At the center of this site is a leucine on one of the target's helices, offering an oily surface among tyrosines and charged side chains. The target is a membrane lipoprotein from an unclassified Caudoviricetes phage, possibly just one domain of it, and the binder is a nanobody.

Target: MKTKLLLIAALLSSPTVQADKFTLDSEVCEYYGTLTLLTLEYKKRGLPFDGLMKYMTADNVNVAGYEIYVVAASAYNTNSVYLNGVEIAIDEDVERNVVNHCMIGRTAE

Starting nanobody: QVQLAESGGGLVQPGGSLRLSCSASGGVLRLFNMGWYRQAPGKQRELVASISGGSSNDTNYADSVKGRFTISRDNVEKRVYLEMNNLKPEDTAVYYCNAELFGLEYWGQGTQVTVSS

Co-folded model of the target and the binder:
């Protein structure tokens, strides 16, 4: 009983730092997944890459501009997404795979 | 690929209510600017309601629907809703769901709403 009560209290009072990091990581990783999908749509429609980059500002998300560029440029110009040095093949599940690989890498930090 | 599908249209009497639903697949709905547009016969498509993407979730409404219509989103279920109350004959139109992000726009097929006695 005391162990369960102490565990419950710990969960309810989880540090704000943990919640902030998990939320930020989720937002970053979801951004990369969506960026990948829409970059592939640009490629499919023959829209110029520079047009996409006009929407890519660090102020809109908590991601580095370099990482944004690498993800988008790799998706646009090759058959793989490169995210933090990891090659992710472009297939029908690429959006989900990008998010999952991103979260795995950021959780291990 | 982002795809949108509307549902919930139909025939309703003046003063009645309907809830339109738009399901989305592909991308993270949270990031998209979402909107409902409508087009009545012989008229241009017009914005009815919008909800911004990201953390702001700012809403905007056409003057003709303020206080009667409410846009909302469920990012977990990837749905956007339009709650329509106190419907009037002039609300009769095809209603379209719209998603926009990074200069790309996506449209659903539309759902008919008819307000008639």
């Amino acid at each position: 009983m005391k162990t369960k009560l102490l565990l419950i209290a710990a969960l309810l009072s989880s540090p704000t730092v943990q919640a902030d990091k998990f939320t930020l990581d989720s937002e970053v990783c979801e951004y990369y997944g969506t960026l990948t999908l829409l970059t592939l749509e640009y490629k499919k429609r023959g829209l110029p890459f520079d047009g996409l980059m006009k929407y890519m500002t660090a102020d809109n998300v908590n991601v580095a501009g370099y990482e944004i560029y690498v993800v988008a440029a790799s998706a646009y110009n090759t058959n793989s997404v490169y995210l933090n040095g990891v090659e992710i093949a472009i297939d029908e599940d690429v959006e989900r795979n990008v998010v999952n690989h991103c979260m795995i890498g950021r959780t291990a930090e | 690929q982002v795809q949108l599908a509307e549902s919930g249209g139909g025939l309703v009497q003046p003063g009645g209510s309907l809830r339109l639903s738009c399901s989305a697949s592909g991308g993270v709905l949270r990031l998209f600017n979402m909107g409902w547009y409508r087009q009545a016969p012989g008229k241009q498509r017009e914005l009815v309601a919008s909800i911004s993407g990201g953390s702001s979730n700012d809403t905007n409404y056409a003057d003709s629907v303020k206080g009667r219509f409410t846009i909302s989103r469920d990012n977990v279920e990837k749905r956007v809703y339009l709650e329509m109350n106190n419907l009037k004959p002039e609300d009769t139109a095809v209603y379209y769901c719209n998603a926009e992000l990074f200069g790309l726009e996506y449209w659903g097929q539309g759902t008919q709403v008819t307000v008639s006695s």

That leucine is the target's L38, and the binder's CDR1 and CDR3 loops gather around it. Numbering runs sequentially along each chain, without an antibody scheme. Every structure and outcome here is calculated, and none is measured. Each variant is compared with the parent sequence, the best design so far, and substitutions always name binder residues.

## L101F

What does L101F do to a CDR3 leucine that rests against the target's L38? The variant comes out far behind in the prediction, with no reliable pose. A broad, rigid ring may fit poorly where a leucine fits.

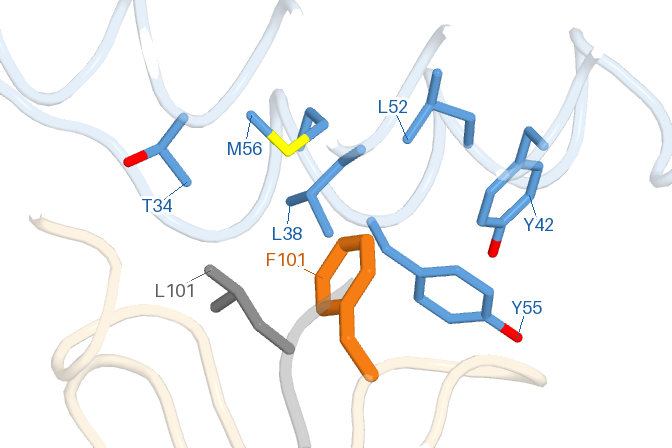
L101F near the target's L38, Y42 and Y55, with the old side chain gray, the new one orange and target residues blue. These views use one predicted model apiece and draw its polar contacts as dashes; the text goes by what most predictions agree on, which may be fewer bonds.

## Y106D

The tyrosine at CDR3 position 106 also touches the target's L38, so how does Y106D fare? In the prediction it falls behind. The aspartate forms a salt bridge with the target's R45, but the pose shifts and binder residues G27 and V28 lose their contacts, which probably outweighs the gain.

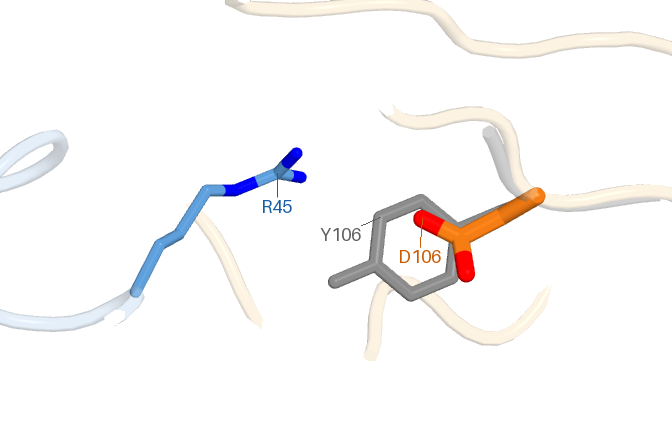
Y106D beside the target's R45, with the old binder laid onto the new pose.

## R30N and G103W

In CDR1, R30 forms a salt bridge with the target's E30, while G103 in CDR3 grazes the target's Y42 and Y55. What follows from R30N with G103W? The pair lands far behind, with no dependable placement predicted. Losing the charge or crowding the glycine's place could each be responsible.

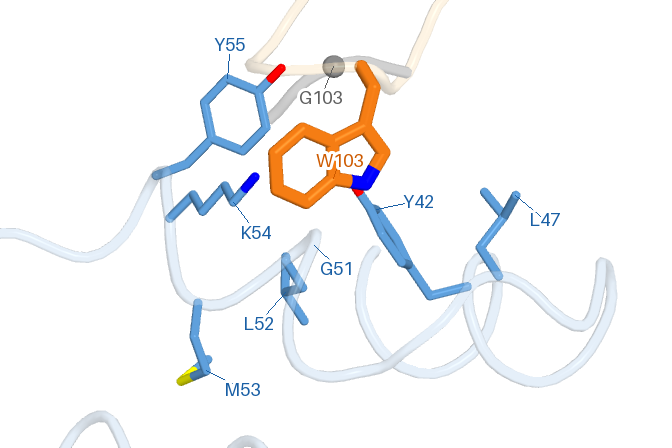
G103W near the target's Y42 and Y55, laid onto the parent's pose.

## L101A and G103L

What if L101A shortens the leucine on the target's L38, while G103L enlarges the glycine near its tyrosines? This variant comes out far behind, and its modelled position is uncertain. Moving bulk along CDR3 may leave a gap in one place and a clash in another.

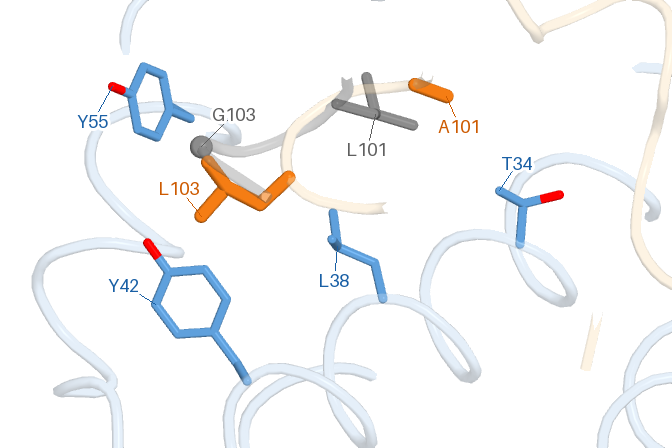
L101A and G103L with the target's T34, L38, Y42 and Y55.

## G27T and G103S

The backbone of G27 in CDR1 hydrogen-bonds to the target's E95, and G103 lightly brushes the target. How do the small polar substitutions G27T and G103S compare? They come out behind in the prediction. T27 bonds to the target's E95 and S103 to its Y55, but V28 loses its backbone bond to the target's T34, and F102 loses touch with the target's Y31. Even small side chains may disturb these loops.

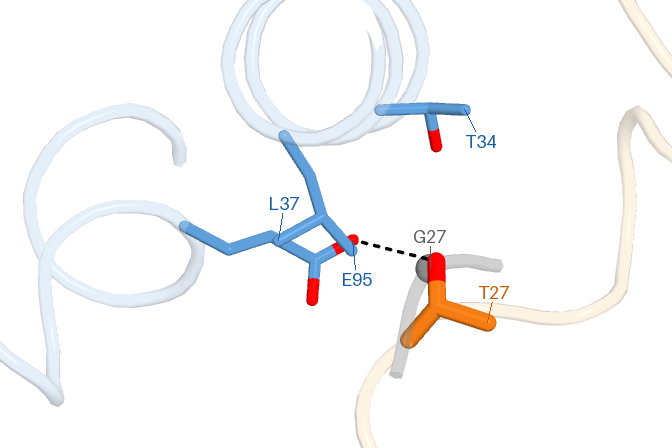
G27T with the target's T34, L37 and E95.

## G26L and F32N

In CDR1, G26 skims the target's L37 and E95, and F32 lies against its T34 and L38. Where do G26L and F32N leave the design? Far behind in the prediction, without a settled pose. Asparagine is a poor stand-in for a nonpolar ring, though the added leucine may also be at fault.

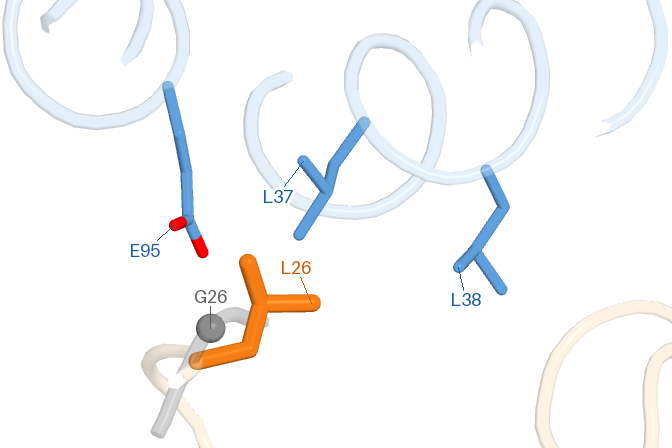
G26L near the target's L37, L38 and E95, laid onto the parent's pose.

## F32L and L104I

F32L changes the ring on the target's T34 and L38, and L104I changes a CDR3 leucine touching its L38, E41 and Y42. What happens when both stay hydrophobic? The prediction puts the variant far behind and yields no trustworthy pose. Shape seems to matter as well as oiliness, at one position or both.

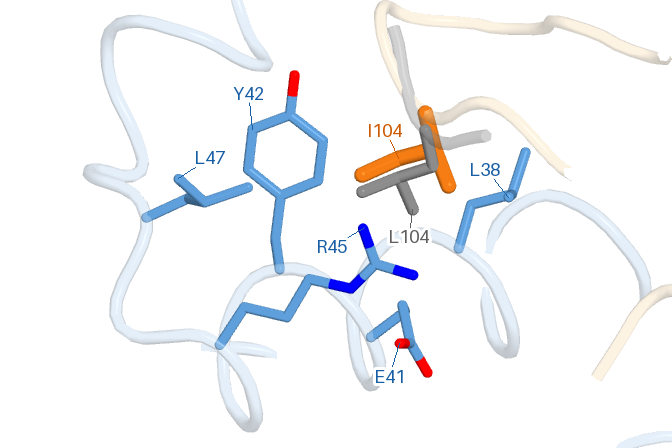
L104I with the target's L38, E41, Y42 and R45.

## R30F and L31T

What comes of R30F and L31T, which replace the arginine paired with the target's E30 and the leucine against its T34? The variant is predicted to come out behind. F30 finds no lasting contact, T31 meets the target's Y31, and the binder's framework K78 takes up a salt bridge with E30. The binder's G27 and V28 lose their hold, suggesting a poorly seated CDR1.

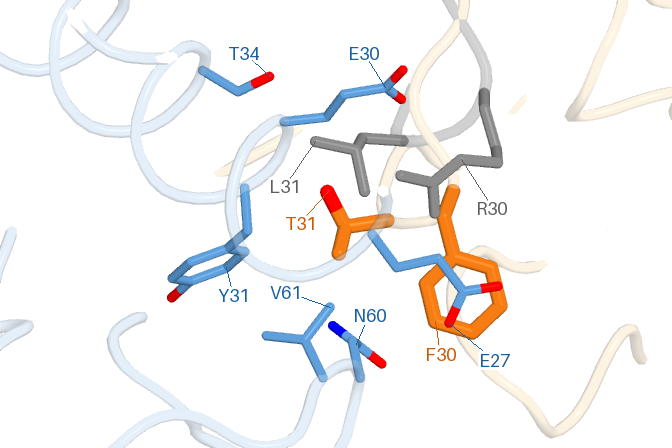
R30F and L31T near the target's E27, E30, Y31 and T34.

## L104Y and Y106L

Both L104 and Y106 of the binder touch the target's L38, so what does exchanging them through L104Y and Y106L do? It leaves the variant far behind in the prediction, with no clear docking position. The composition is unchanged, so placement of the ring and the leucine presumably matters.

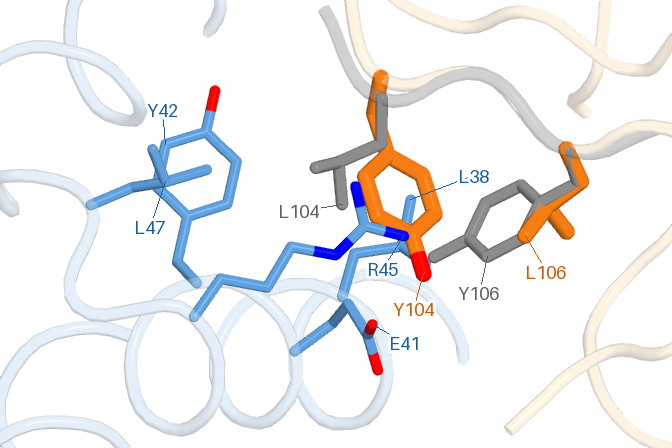
L104Y and Y106L near the target's L38, E41 and Y42, laid onto the parent's pose.

## G27R and Y106S

G27R puts a positive charge on the residue bonded to the target's E95, and Y106S removes a ring from its L38. How does that trade work out? The variant trails far behind, with no reliable modelled pose. Any attraction to E95 may be outweighed by crowding or lost packing.

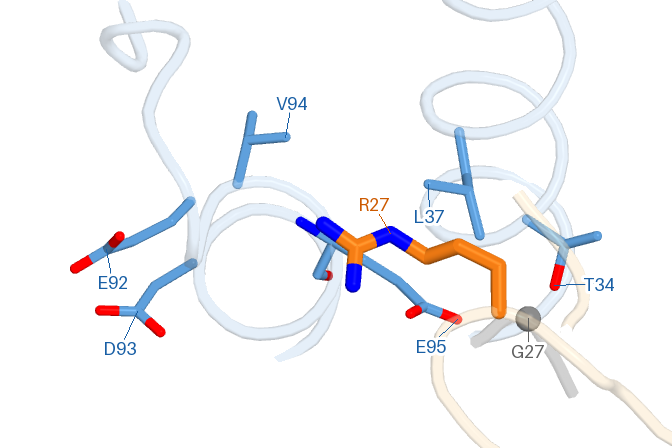
G27R near the target's E92, D93 and E95, laid onto the parent's pose.

## F32H

F32H alone replaces the ring on the target's T34 and L38 with another ring, and to what effect? The prediction places it far behind, with the pose unresolved. Histidine is smaller and more polar, so this patch probably wants a large nonpolar face, which fits the asparagine and leucine variants too.

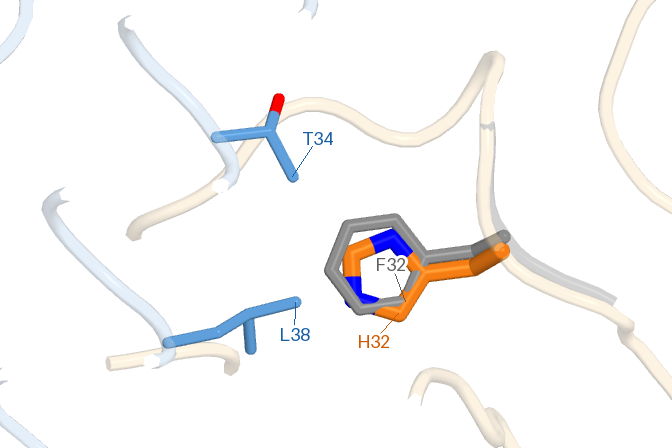
F32H with the target's T34 and L38.

## D58E and L101K

D58 in CDR2 has no lasting target contact, whereas L101 rests on the target's L38. What do D58E and L101K bring? The pair comes out ahead in the prediction and becomes the parent sequence. E58 stays out of contact, while K101 keeps touching L38 and adds a salt bridge to the target's D59. Unlike phenylalanine or alanine, lysine offers a slender hydrocarbon stem with a charged tip. That is the likelier explanation, although neither substitution is tested alone.

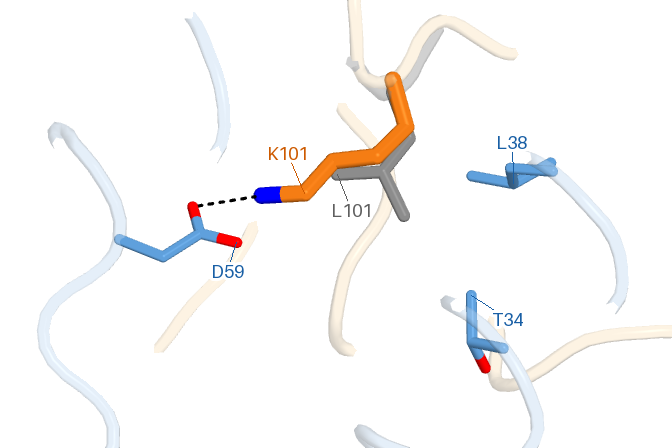
L101K with the target's T34, L38 and D59.

## G27Y and G103L

In this parent, G27 bonds to the target's E95 and G103 grazes its Y55. What is the effect of G27Y with G103L? The variant comes out far behind, and no convincing pose is predicted. At least one of these glycines probably lacks room for bulk.

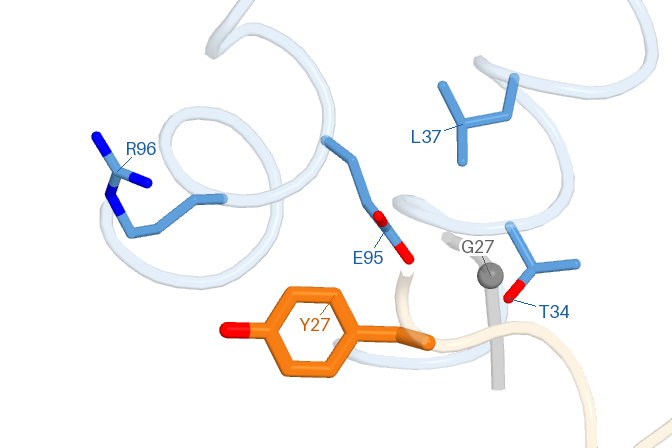
G27Y near the target's T34, L37 and E95, laid onto the parent's pose.

## S55R

The binder's S55 in CDR2 makes no persistent contact, so what does S55R change? The prediction comes out about level, and the parent sequence stays. The arginine does form a salt bridge with the target's E27, but an exposed ion pair may barely repay the cost of displacing water.

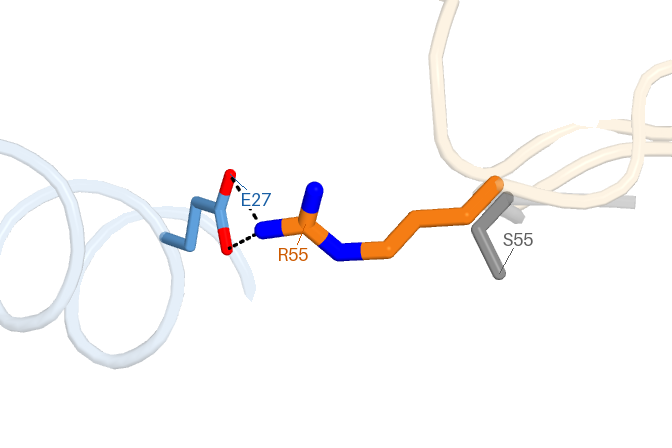
S55R with the target's E27.

## V28A and N57G

V28 in CDR1 touches the target's E30 and bonds through its backbone to the target's T34, while N57 in CDR2 has no stable contact. How does trimming both, with V28A and N57G, turn out? This variant moves ahead in the prediction and is carried forward. A28 keeps the valine's contacts and G57 makes none, so the contacts leave the gain unexplained.

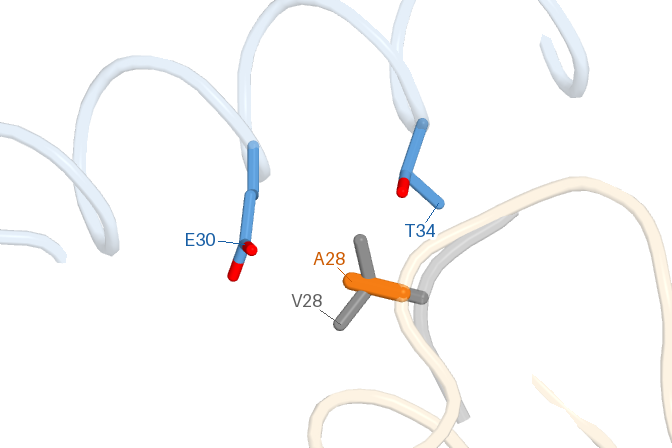
V28A with the target's E30 and T34.

## G26T and G103P

G26 skims the target's L37 and E95, and G103 its Y55. What do G26T and G103P do? In the prediction they fall far behind. T26 makes only glancing contact, while P103 meets the target's E41, Y42 and R45 in a shifted pose. The binder's R30 loses its bonds to the target's E27 and E30, and F32 leaves the target's L38. The new contacts apparently cannot replace these.

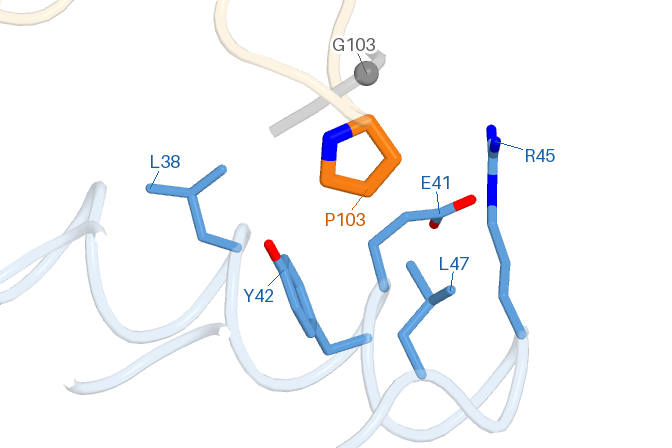
G103P with the target's E41, Y42 and R45, with the old binder laid onto the new pose.

## M34V

Does M34V matter, given that this CDR1 methionine has no regular contact with the target? It comes out ahead in the prediction and is kept. The valine makes no steady contact either, but the binder's K78 gains a salt bridge with the target's E30. The effect may be indirect, through the seating of CDR1, and that bridge alone is no guarantee, since it also appears in variants that fall behind.

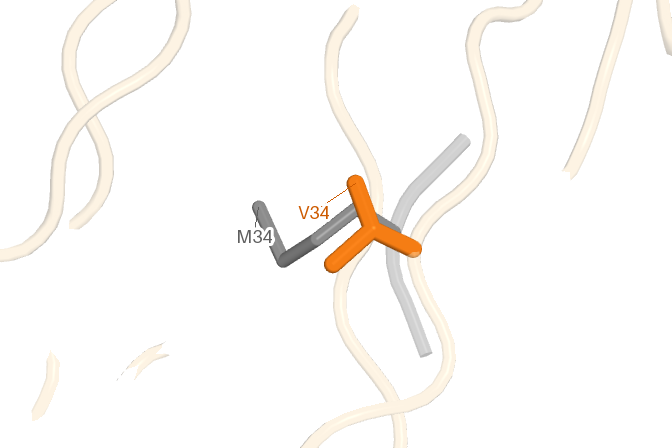
M34V, with no target residue close enough to be drawn.

## What the target wants

The best design carries V28A, M34V, N57G, D58E and L101K. It comes out far ahead of the start in the prediction, with a confidently modelled interface.

Final nanobody: QVQLAESGGGLVQPGGSLRLSCSASGGALRLFNVGWYRQAPGKQRELVASISGGSSGETNYADSVKGRFTISRDNVEKRVYLEMNNLKPEDTAVYYCNAEKFGLEYWGQGTQVTVSS

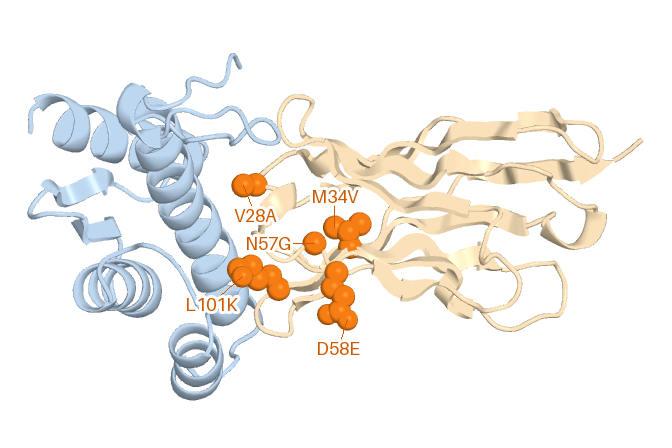
The final complex, with the target pale blue, the binder pale orange and the changed side chains as orange spheres.

The predictions favor nonpolar cover for the target's L38, supplied by the binder's F32, F102, L104, Y106 and the stem of K101. F102, never varied, also reaches the target's L35, L52, Y55 and M56. Around this core they favor positive side chains facing acids: K101 toward the target's D59, and R30 and K78 toward its E30. CDR1 does best with its backbone bonds intact, from G27 to the target's E95 and from a small residue at 28 to the target's T34.

They favor keeping glycine at binder positions 26, 27 and 103, although those are only changed alongside other substitutions. They disfavor a smaller or more polar side chain at 32, phenylalanine at 101, and any new contact bought by pulling CDR1 off the target.